# Fitting a minibinder to the toxin RelE

The surface this binder covers is an exposed helix and a neighbouring cluster of loops, where small alanines and aromatic rings lie beside polar side chains and accessible backbone. It belongs to the toxin RelE from Alphaproteobacteria.

Target sequence: MQIVSKKTLVAFWTRHPQAKGPLTAWYLAVDKVEWKTSADIKNQFGANVDFVSDNRAIFDIAGNKYRVIVHVSYTYKRVLIKFVGTHAEYAR

Starting binder, 64 residues in three helices: NEQERLFKEAVVKLATAVIMAKDEEKAESYLLMLEYVEKNREKVSEKVVEEAKEILEEVKKANQ

Modelled complex:
């Protein structure tokens, strides 16, 4: 999947250096695959992903530390990052 | 090519295992292995890929 935008991840882990490793792993795991449906995402990440809709997913990163929210285009093979933050930031 | 296939598969399996691992020490270990694979693309063998697959399968089984 083409990820838009890695800049959002870089900005976040500049503020939260411990997040760089786990978020880089997430970026690589998504960049190197193609998803046809939301089922492919759930099969890959199991309990670490939840769906608001077929096109909107919430990822649990590094246990309960970070959240990534995306919009997924299956037609264009594209993942748009809508939010990256700590669990506390997401809950607000 | 074959080397690109091996690299991609190892990266996907290890990166996914990092995300899914519940044990923090295991997650850190898998992250170090992922970093090694990223820095050593040309050294990735079928054995490295098989280890990455086994790691991910074990993580998924542990998560039920």
């Amino acid at each position: 999947m083409q990820i838009v935008s890695k800049k959002t991840l870089v900005a976040f882990w500049t503020r939260h250096p411990q997040a760089k490793g786990p978020l880089t792993a997430w970026y690589l795991a998504v960049d190197k695959v193609e998803w046809k449906t939301s089922a492919d995402i759930k099969n890959q990440f199991g309990a670490n992903v939840d769906f608001v809709s077929d096109n909107r997913a919430i990822f649990d990163i590094a246990g309960n530390k970070y959240r990534v929210i995306v919009h997924v285009s299956y037609t264009y093979k594209r993942v748009l990052i809508k939010f990256v933050g700590t669990h506390a930031e997401y809950a607000r | 090519n074959e080397q690109e296939r091996l690299f991609k598969e190892a990266v996907v399996k290890l990166a996914t295992a990092v995300i899914m691992a519940k044990d923090e020490e295991k997650a850190e270990s898998y992250l170090l292995m992922l970093e090694y694979v990223e820095k050593n693309r040309e050294k990735v063998s079928e054995k490295v890929v098989e280890e990455a697959k086994e790691i991910l399968e074990e993580v998924k089984k542990a998560n039920q």

At the start, binder helix 1 makes most of the contact, with its Ile19 lying among target Ala25, Trp26, Phe45, Asn48 and Ile61. Helix 2 touches target Gly21, Ala25 and Leu28, and helix 3 reaches the backbone of target Asn43.

All structures and outcomes here are computer predictions, with nothing measured in a laboratory. Each round makes one mutation in the template, meaning the best binder design so far.

## Round 1: Leu56Tyr

Problem: Would you keep the Leu56Tyr variant or drop it?

Solution: Keep it; predicted binding improves, and it becomes the template. In helix 3, leucine has no steady contact with the target. Tyrosine rests against target Gln44 and hydrogen-bonds to the backbone of Asn43 and Gln44, so its longer reach and hydroxyl probably explain the gain. Other contacts rearrange, with new hydrogen bonds from binder Ile19 to target Ala62 and from binder Asn63 to target Asn48.

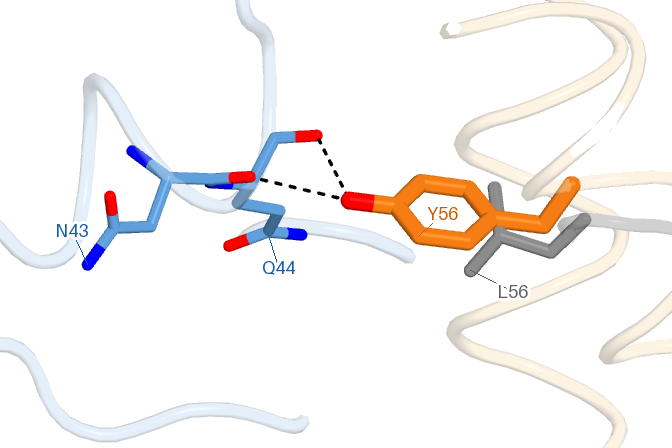
Leu56Tyr, with the old side chain in gray, the new one in orange, and target Asn43 and Gln44 in blue. The close-ups each come from a single predicted structure, whose polar contacts are dashed; some don't hold up in repeat predictions, and the text doesn't count them.

## Round 2: Ala52Ser

Problem: State whether Ala52Ser is favourable or unfavourable for binding.

Solution: Strongly unfavourable in the prediction, so alanine stays. This helix 3 residue has no lasting target contact, and the variant cannot be placed reliably. The contacts do not explain the loss, though serine generally suits helices less well.

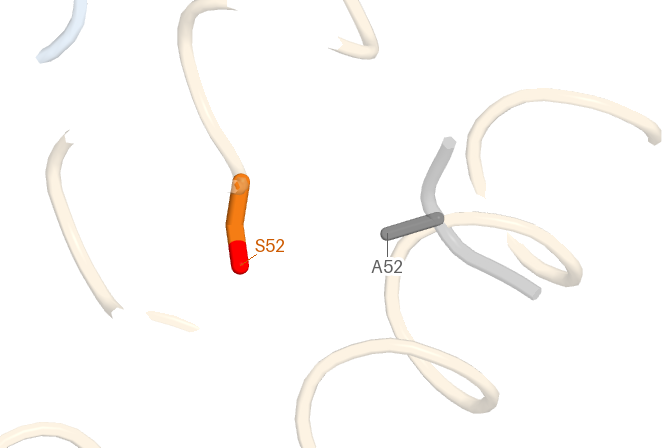
Ala52Ser, with the variant laid onto the template's pose and no target residue nearby.

## Round 3: Lys8Trp

Problem: Does Lys8Trp compromise binding relative to the template?

Solution: Yes, predicted binding falls sharply, and the mutation is dropped. In helix 1, the lysine lies against target Lys32. With tryptophan, no dependable binding arrangement emerges; a rigid, bulky ring may fit poorly where a flexible chain sits.

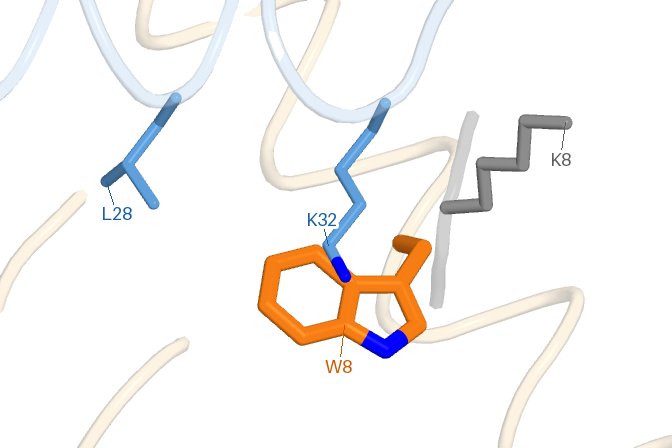
Lys8Trp beside target Leu28 and Lys32.

## Round 4: Glu24Asp

Problem: What is your verdict on Glu24Asp?

Solution: Beneficial, as modelled, and the template now carries Leu56Tyr/Glu24Asp. Both acids form a salt bridge from helix 2 to target Lys65. Aspartate is one carbon shorter, but the unchanged contacts offer no clear reason for the gain.

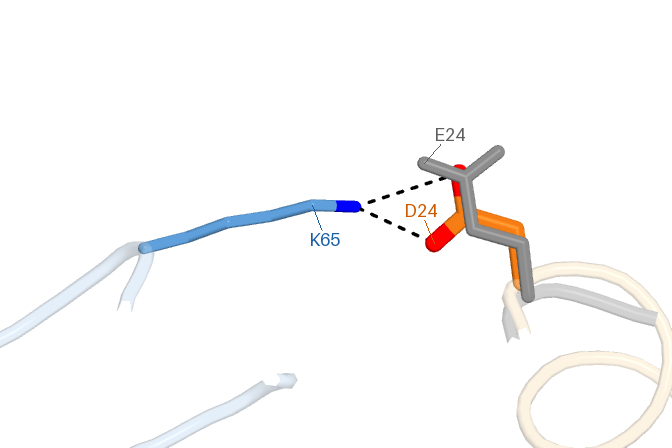
Glu24Asp beside target Lys65.

## Round 5: Glu28Gln

Problem: Where does the Glu28Gln variant land relative to the template?

Solution: On par in predicted binding, so the template stands. Neither side chain at this helix 2 position steadily touches the target, which probably explains why removing the charge matters little.

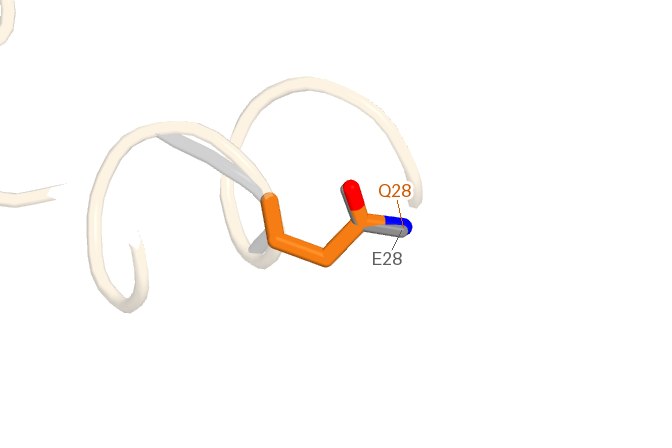
Glu28Gln, with no target residue close enough to draw.

## Round 6: Ala15Gly

Problem: The claim is that Ala15Gly makes a better binder than the template. Agree or disagree?

Solution: Disagree; it is predicted to be about equal and is not adopted. Alanine in helix 1 nestles against target Ala25 and Ala29, which glycine only grazes. Some other contacts fade, but binder Val11 and Glu38 pick up target Leu28 and binder Leu34 meets target Ala25, perhaps compensating.

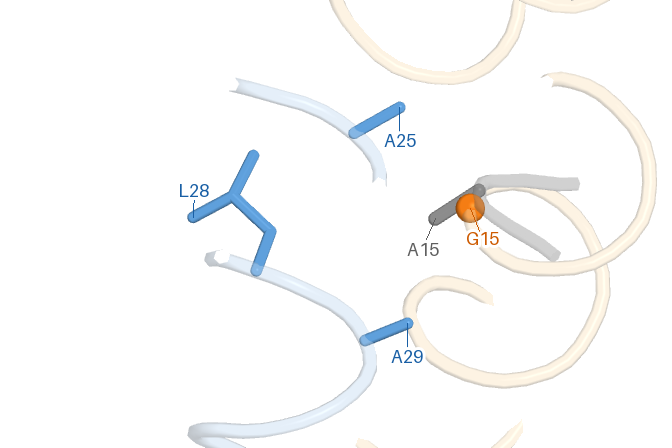
Ala15Gly facing target Ala25, Leu28 and Ala29.

## Round 7: Lys8Trp

Problem: With Asp24 now in the template, would you keep Lys8Trp or drop it?

Solution: Drop it; predicted binding again suffers badly. Here lysine only brushes target Lys32. Tryptophan does settle against that residue, but binder Val11 loses its own contact with it, suggesting that the ring disturbs the neighbouring fit.

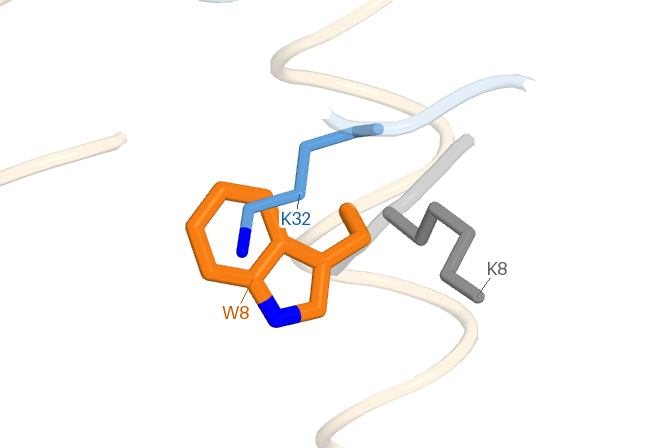
Lys8Trp beside target Lys32.

## Round 8: Glu38Met

Problem: State whether Glu38Met is favourable or unfavourable for binding.

Solution: Very unfavourable, as computed, so glutamate remains. It sits in helix 2, just skimming target Leu28. Methionine might seem a natural partner for leucine, yet the variant has no trustworthy pose from which to read a cause.

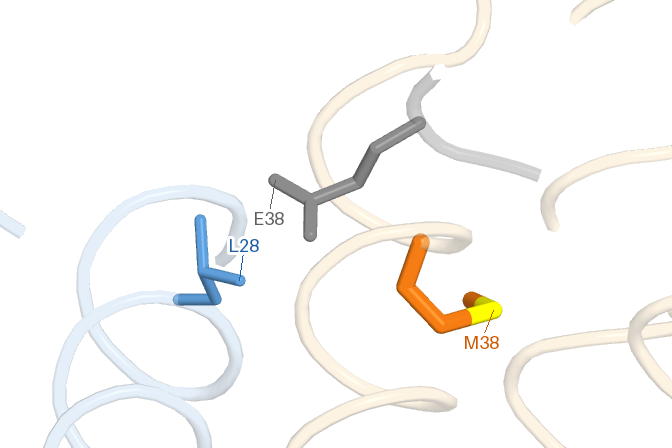
Glu38Met laid onto the template's pose, near target Leu28.

## Round 9: Glu38Phe

Problem: Does Glu38Phe compromise binding relative to the template?

Solution: Yes, severely in the prediction, and it is discarded. Glutamate's faint contact with target Leu28 again gives way to an uncertain placement. Two hydrophobic replacements faring badly suggest that this position benefits from charge or polarity.

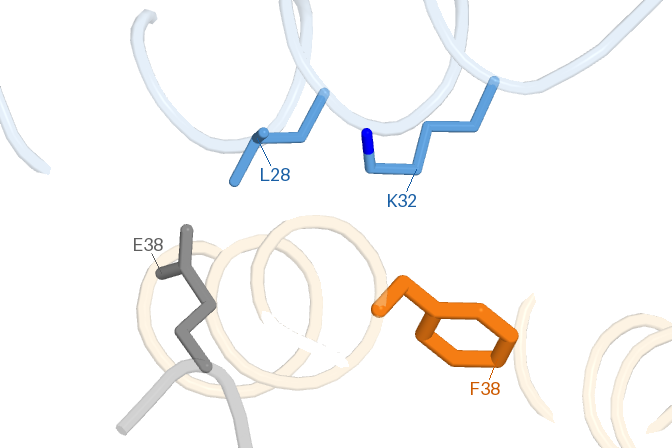
Glu38Phe laid onto the template's pose, near target Leu28 and Lys32.

## Round 10: Met20Ala

Problem: What is your verdict on Met20Ala?

Solution: Highly detrimental to predicted binding, so methionine stays. From the end of helix 1, it covers target Phe45 and Asn48, whereas alanine scarcely reaches Asn48. Binder Thr16 also loses its hydrogen bond and packing with target Gln44. The long side chain appears both to fill space and to steady its neighbours.

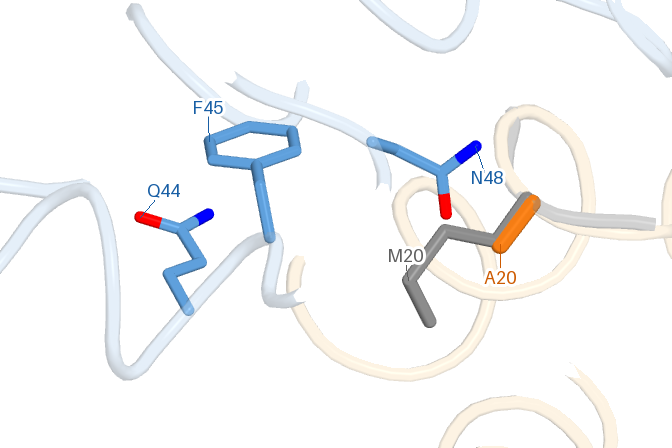
Met20Ala with target Gln44, Phe45 and Asn48.

## Round 11: Ile19Val

Problem: Where does the Ile19Val variant land relative to the template?

Solution: Above it in predicted binding, making Leu56Tyr/Glu24Asp/Ile19Val the template. In helix 1, valine keeps isoleucine's contacts with target Ala25, Trp26, Phe45 and Ile61, plus the backbone hydrogen bond to target Ala62. The contacts alone do not explain the gain, though a smaller branched side chain may sit more comfortably in this hydrophobic pocket.

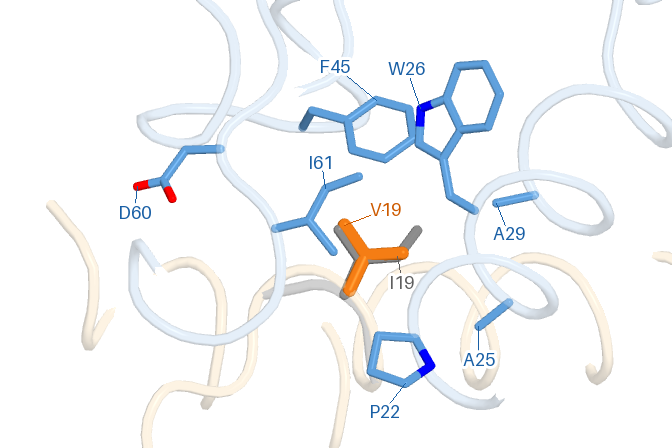
Ile19Val among target residues including Ala25, Trp26, Phe45 and Ile61.

## Round 12: Lys60Tyr

Problem: The claim is that Lys60Tyr makes a better binder than the template. Agree or disagree?

Solution: Disagree; it is expected to bind far worse and is set aside. The helix 3 lysine hydrogen-bonds to the backbone of target Asn43, while the variant finds no convincing position. A stiff aromatic ring may be unable to stand in for lysine's flexible, charged tip.

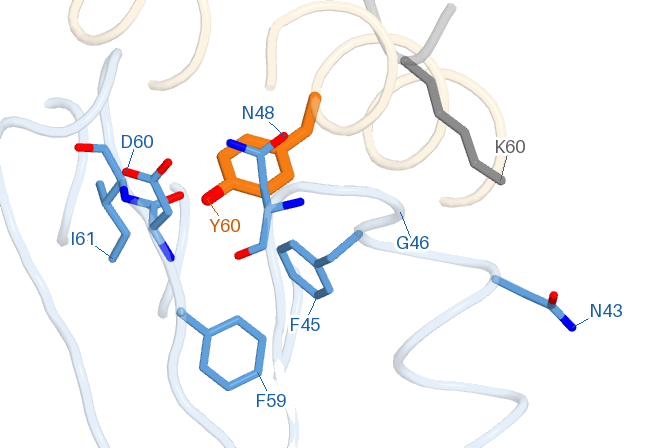
Lys60Tyr laid onto the template's pose, near target residues including Asn43, Phe45 and Asn48.

## Round 13: Asn63Leu

Problem: Would you keep the Asn63Leu variant or drop it?

Solution: Drop it; modelled binding suffers greatly. Near the end of helix 3, asparagine hydrogen-bonds to target Asn48. Leucine is similar in size but lacks the amide, a plausible cause, although the variant's placement is too uncertain to confirm it.

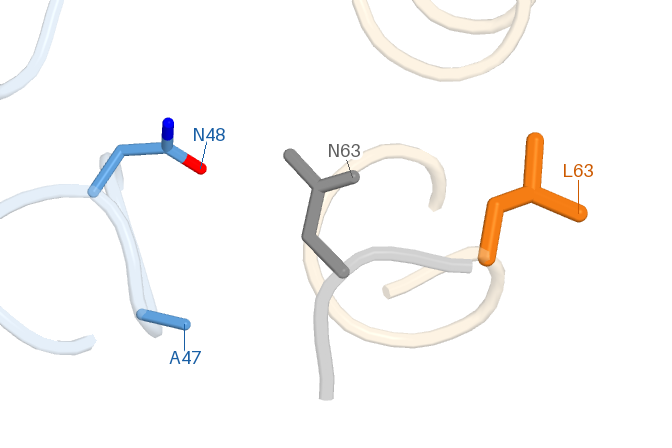
Asn63Leu laid onto the template's pose, beside target Ala47 and Asn48.

## Round 14: Asp24Glu

Problem: State whether Asp24Glu is favourable or unfavourable for binding.

Solution: Neither; the prediction looks neutral, and aspartate stays. Glutamate keeps the salt bridge to target Lys65 and adds packing there, while binder Ala21 loses its backbone hydrogen bond to target Gly63. Since this reverses round 4 at no clear cost, aspartate's advantage is uncertain or depends on context.

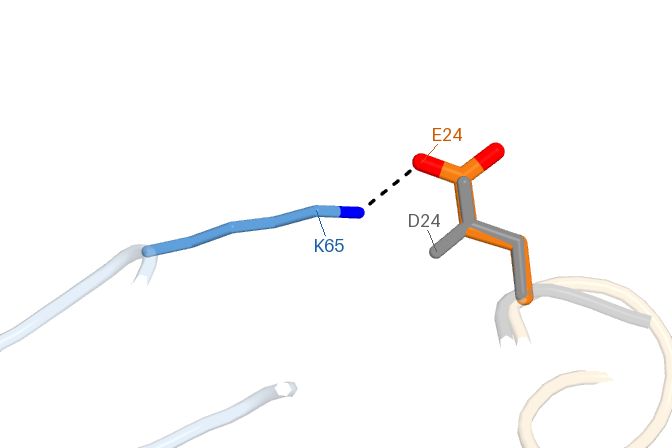
Asp24Glu beside target Lys65.

## Round 15: Thr16Ile

Problem: Does Thr16Ile compromise binding relative to the template?

Solution: Yes, the predicted loss is large, so threonine is retained. In helix 1, it lies against target Gln44 and Phase45 and hydrogen-bonds to Gln44. The variant cannot be positioned with confidence. Isoleucine keeps the branching but adds bulk and lacks the hydroxyl, and either change could be responsible.

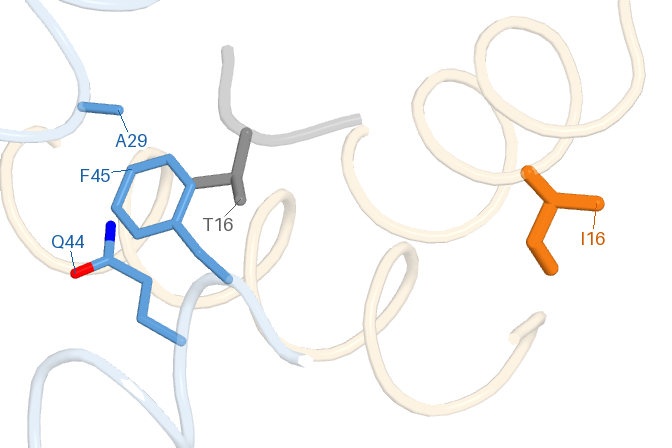
Thr16Ile laid onto the template's pose, with target Ala29, Gln44 and Phe45.

## Round 16: Ala21Val

Problem: What is your verdict on Ala21Val?

Solution: Strongly detrimental, as modelled, and it is not kept. Alanine, in the loop after helix 1, shares a backbone hydrogen bond with target Gly63. With valine the binder shifts, that bond disappears, and the new residue only grazes target Gln2. A branched side chain probably crowds this close approach.

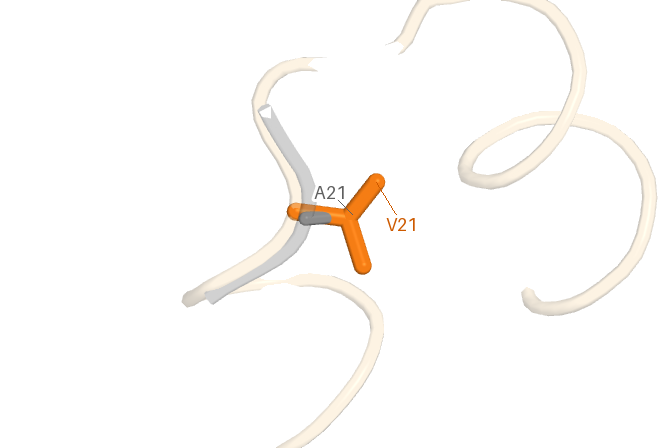
Ala21Val, with the template binder laid onto the variant's pose and no target residue close enough to draw.

## Round 17: Asn63Gln

Problem: Where does the Asn63Gln variant land relative to the template?

Solution: Below it in predicted binding, so asparagine remains. Glutamine leans on target Ala47 instead of hydrogen-bonding to Asn48, and binder Lys22 loses touch with target Gly63. Together with round 13, this suggests that both the amide and its reach matter.

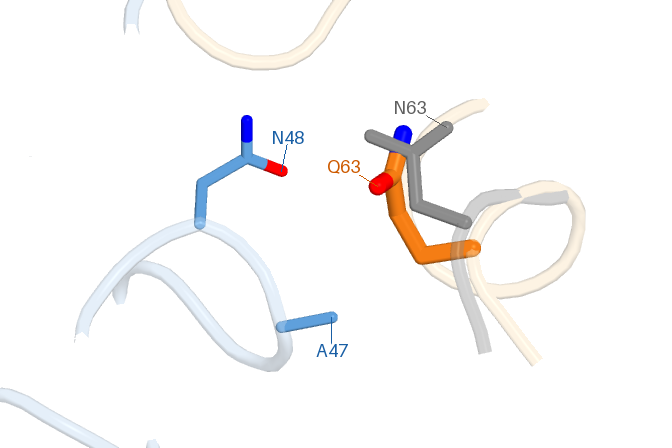
Asn63Gln beside target Ala47 and Asn48.

## Round 18: Asp24Asn

Problem: The claim is that Asp24Asn makes a better binder than the template. Agree or disagree?

Solution: Disagree; computed binding is about equal, and the template is unchanged. Asparagine replaces the salt bridge to target Lys65 with a hydrogen bond. A polar partner seems sufficient here, even without a negative charge.

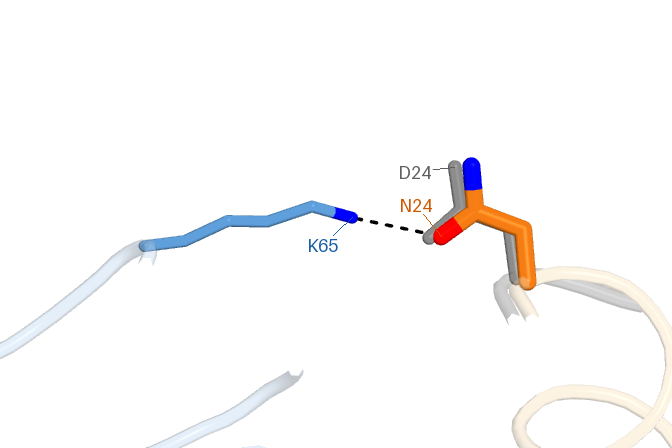
Asp24Asn beside target Lys65.

## Round 19: Ala62Glu

Problem: Would you keep the Ala62Glu variant or drop it?

Solution: Either way; predicted binding hardly shifts, and the template keeps alanine. Neither residue at this helix 3 position holds a target contact, so the added charge probably faces solvent.

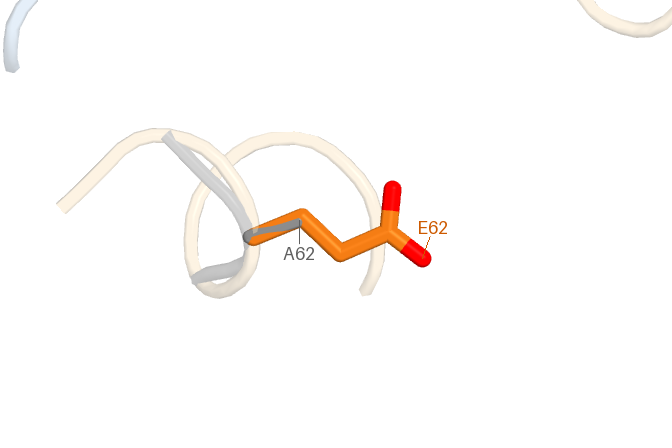
Ala62Glu, with no target residue close enough to draw.

## What this target wants from a binder

The best design is Leu56Tyr/Glu24Asp/Ile19Val. It is predicted to bind far better than the starting design, and its interface is modelled with confidence.

Final sequence: NEQERLFKEAVVKLATAVVMAKDDEKAESYLLMLEYVEKNREKVSEKVVEEAKEIYEEVKKANQ

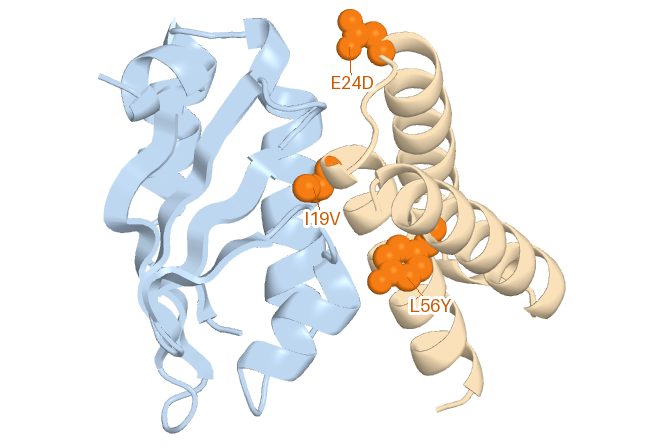
The final complex, with the target in pale blue, the binder in pale orange, and the side chains from Leu56Tyr/Glu24Asp/Ile19Val as orange spheres.

The predictions favour an interface centred on binder helix 1 and the loop after it. Position 19 suits a compact hydrophobic residue, valine over isoleucine, against target Trp26, Phe45 and Ile61. Position 20 suits a long methionine over target Phe45 and Asn48, position 16 a threonine bonding to target Gln44, and position 21 a small alanine whose backbone can meet target Gly63.

Around this centre, they favour hydrogen bonds at the appropriate reach: binder Tyr56 to the backbone of target Asn43 and Gln44, binder Lys60 to that of target Asn43, and binder Asn63 to target Asn48. Binder position 24 accepts aspartate, glutamate or asparagine opposite target Lys65, and positions 15, 28 and 62 tolerate the mutations tried.

The predictions argue against replacing the binder's polar residues at 8, 16, 38, 60 and 63 with hydrophobic or aromatic ones, and against trimming Met20, enlarging Ala21 or lengthening Asn63. They also disfavour serine at binder position 52, a reminder that a residue without target contacts is not always free to change.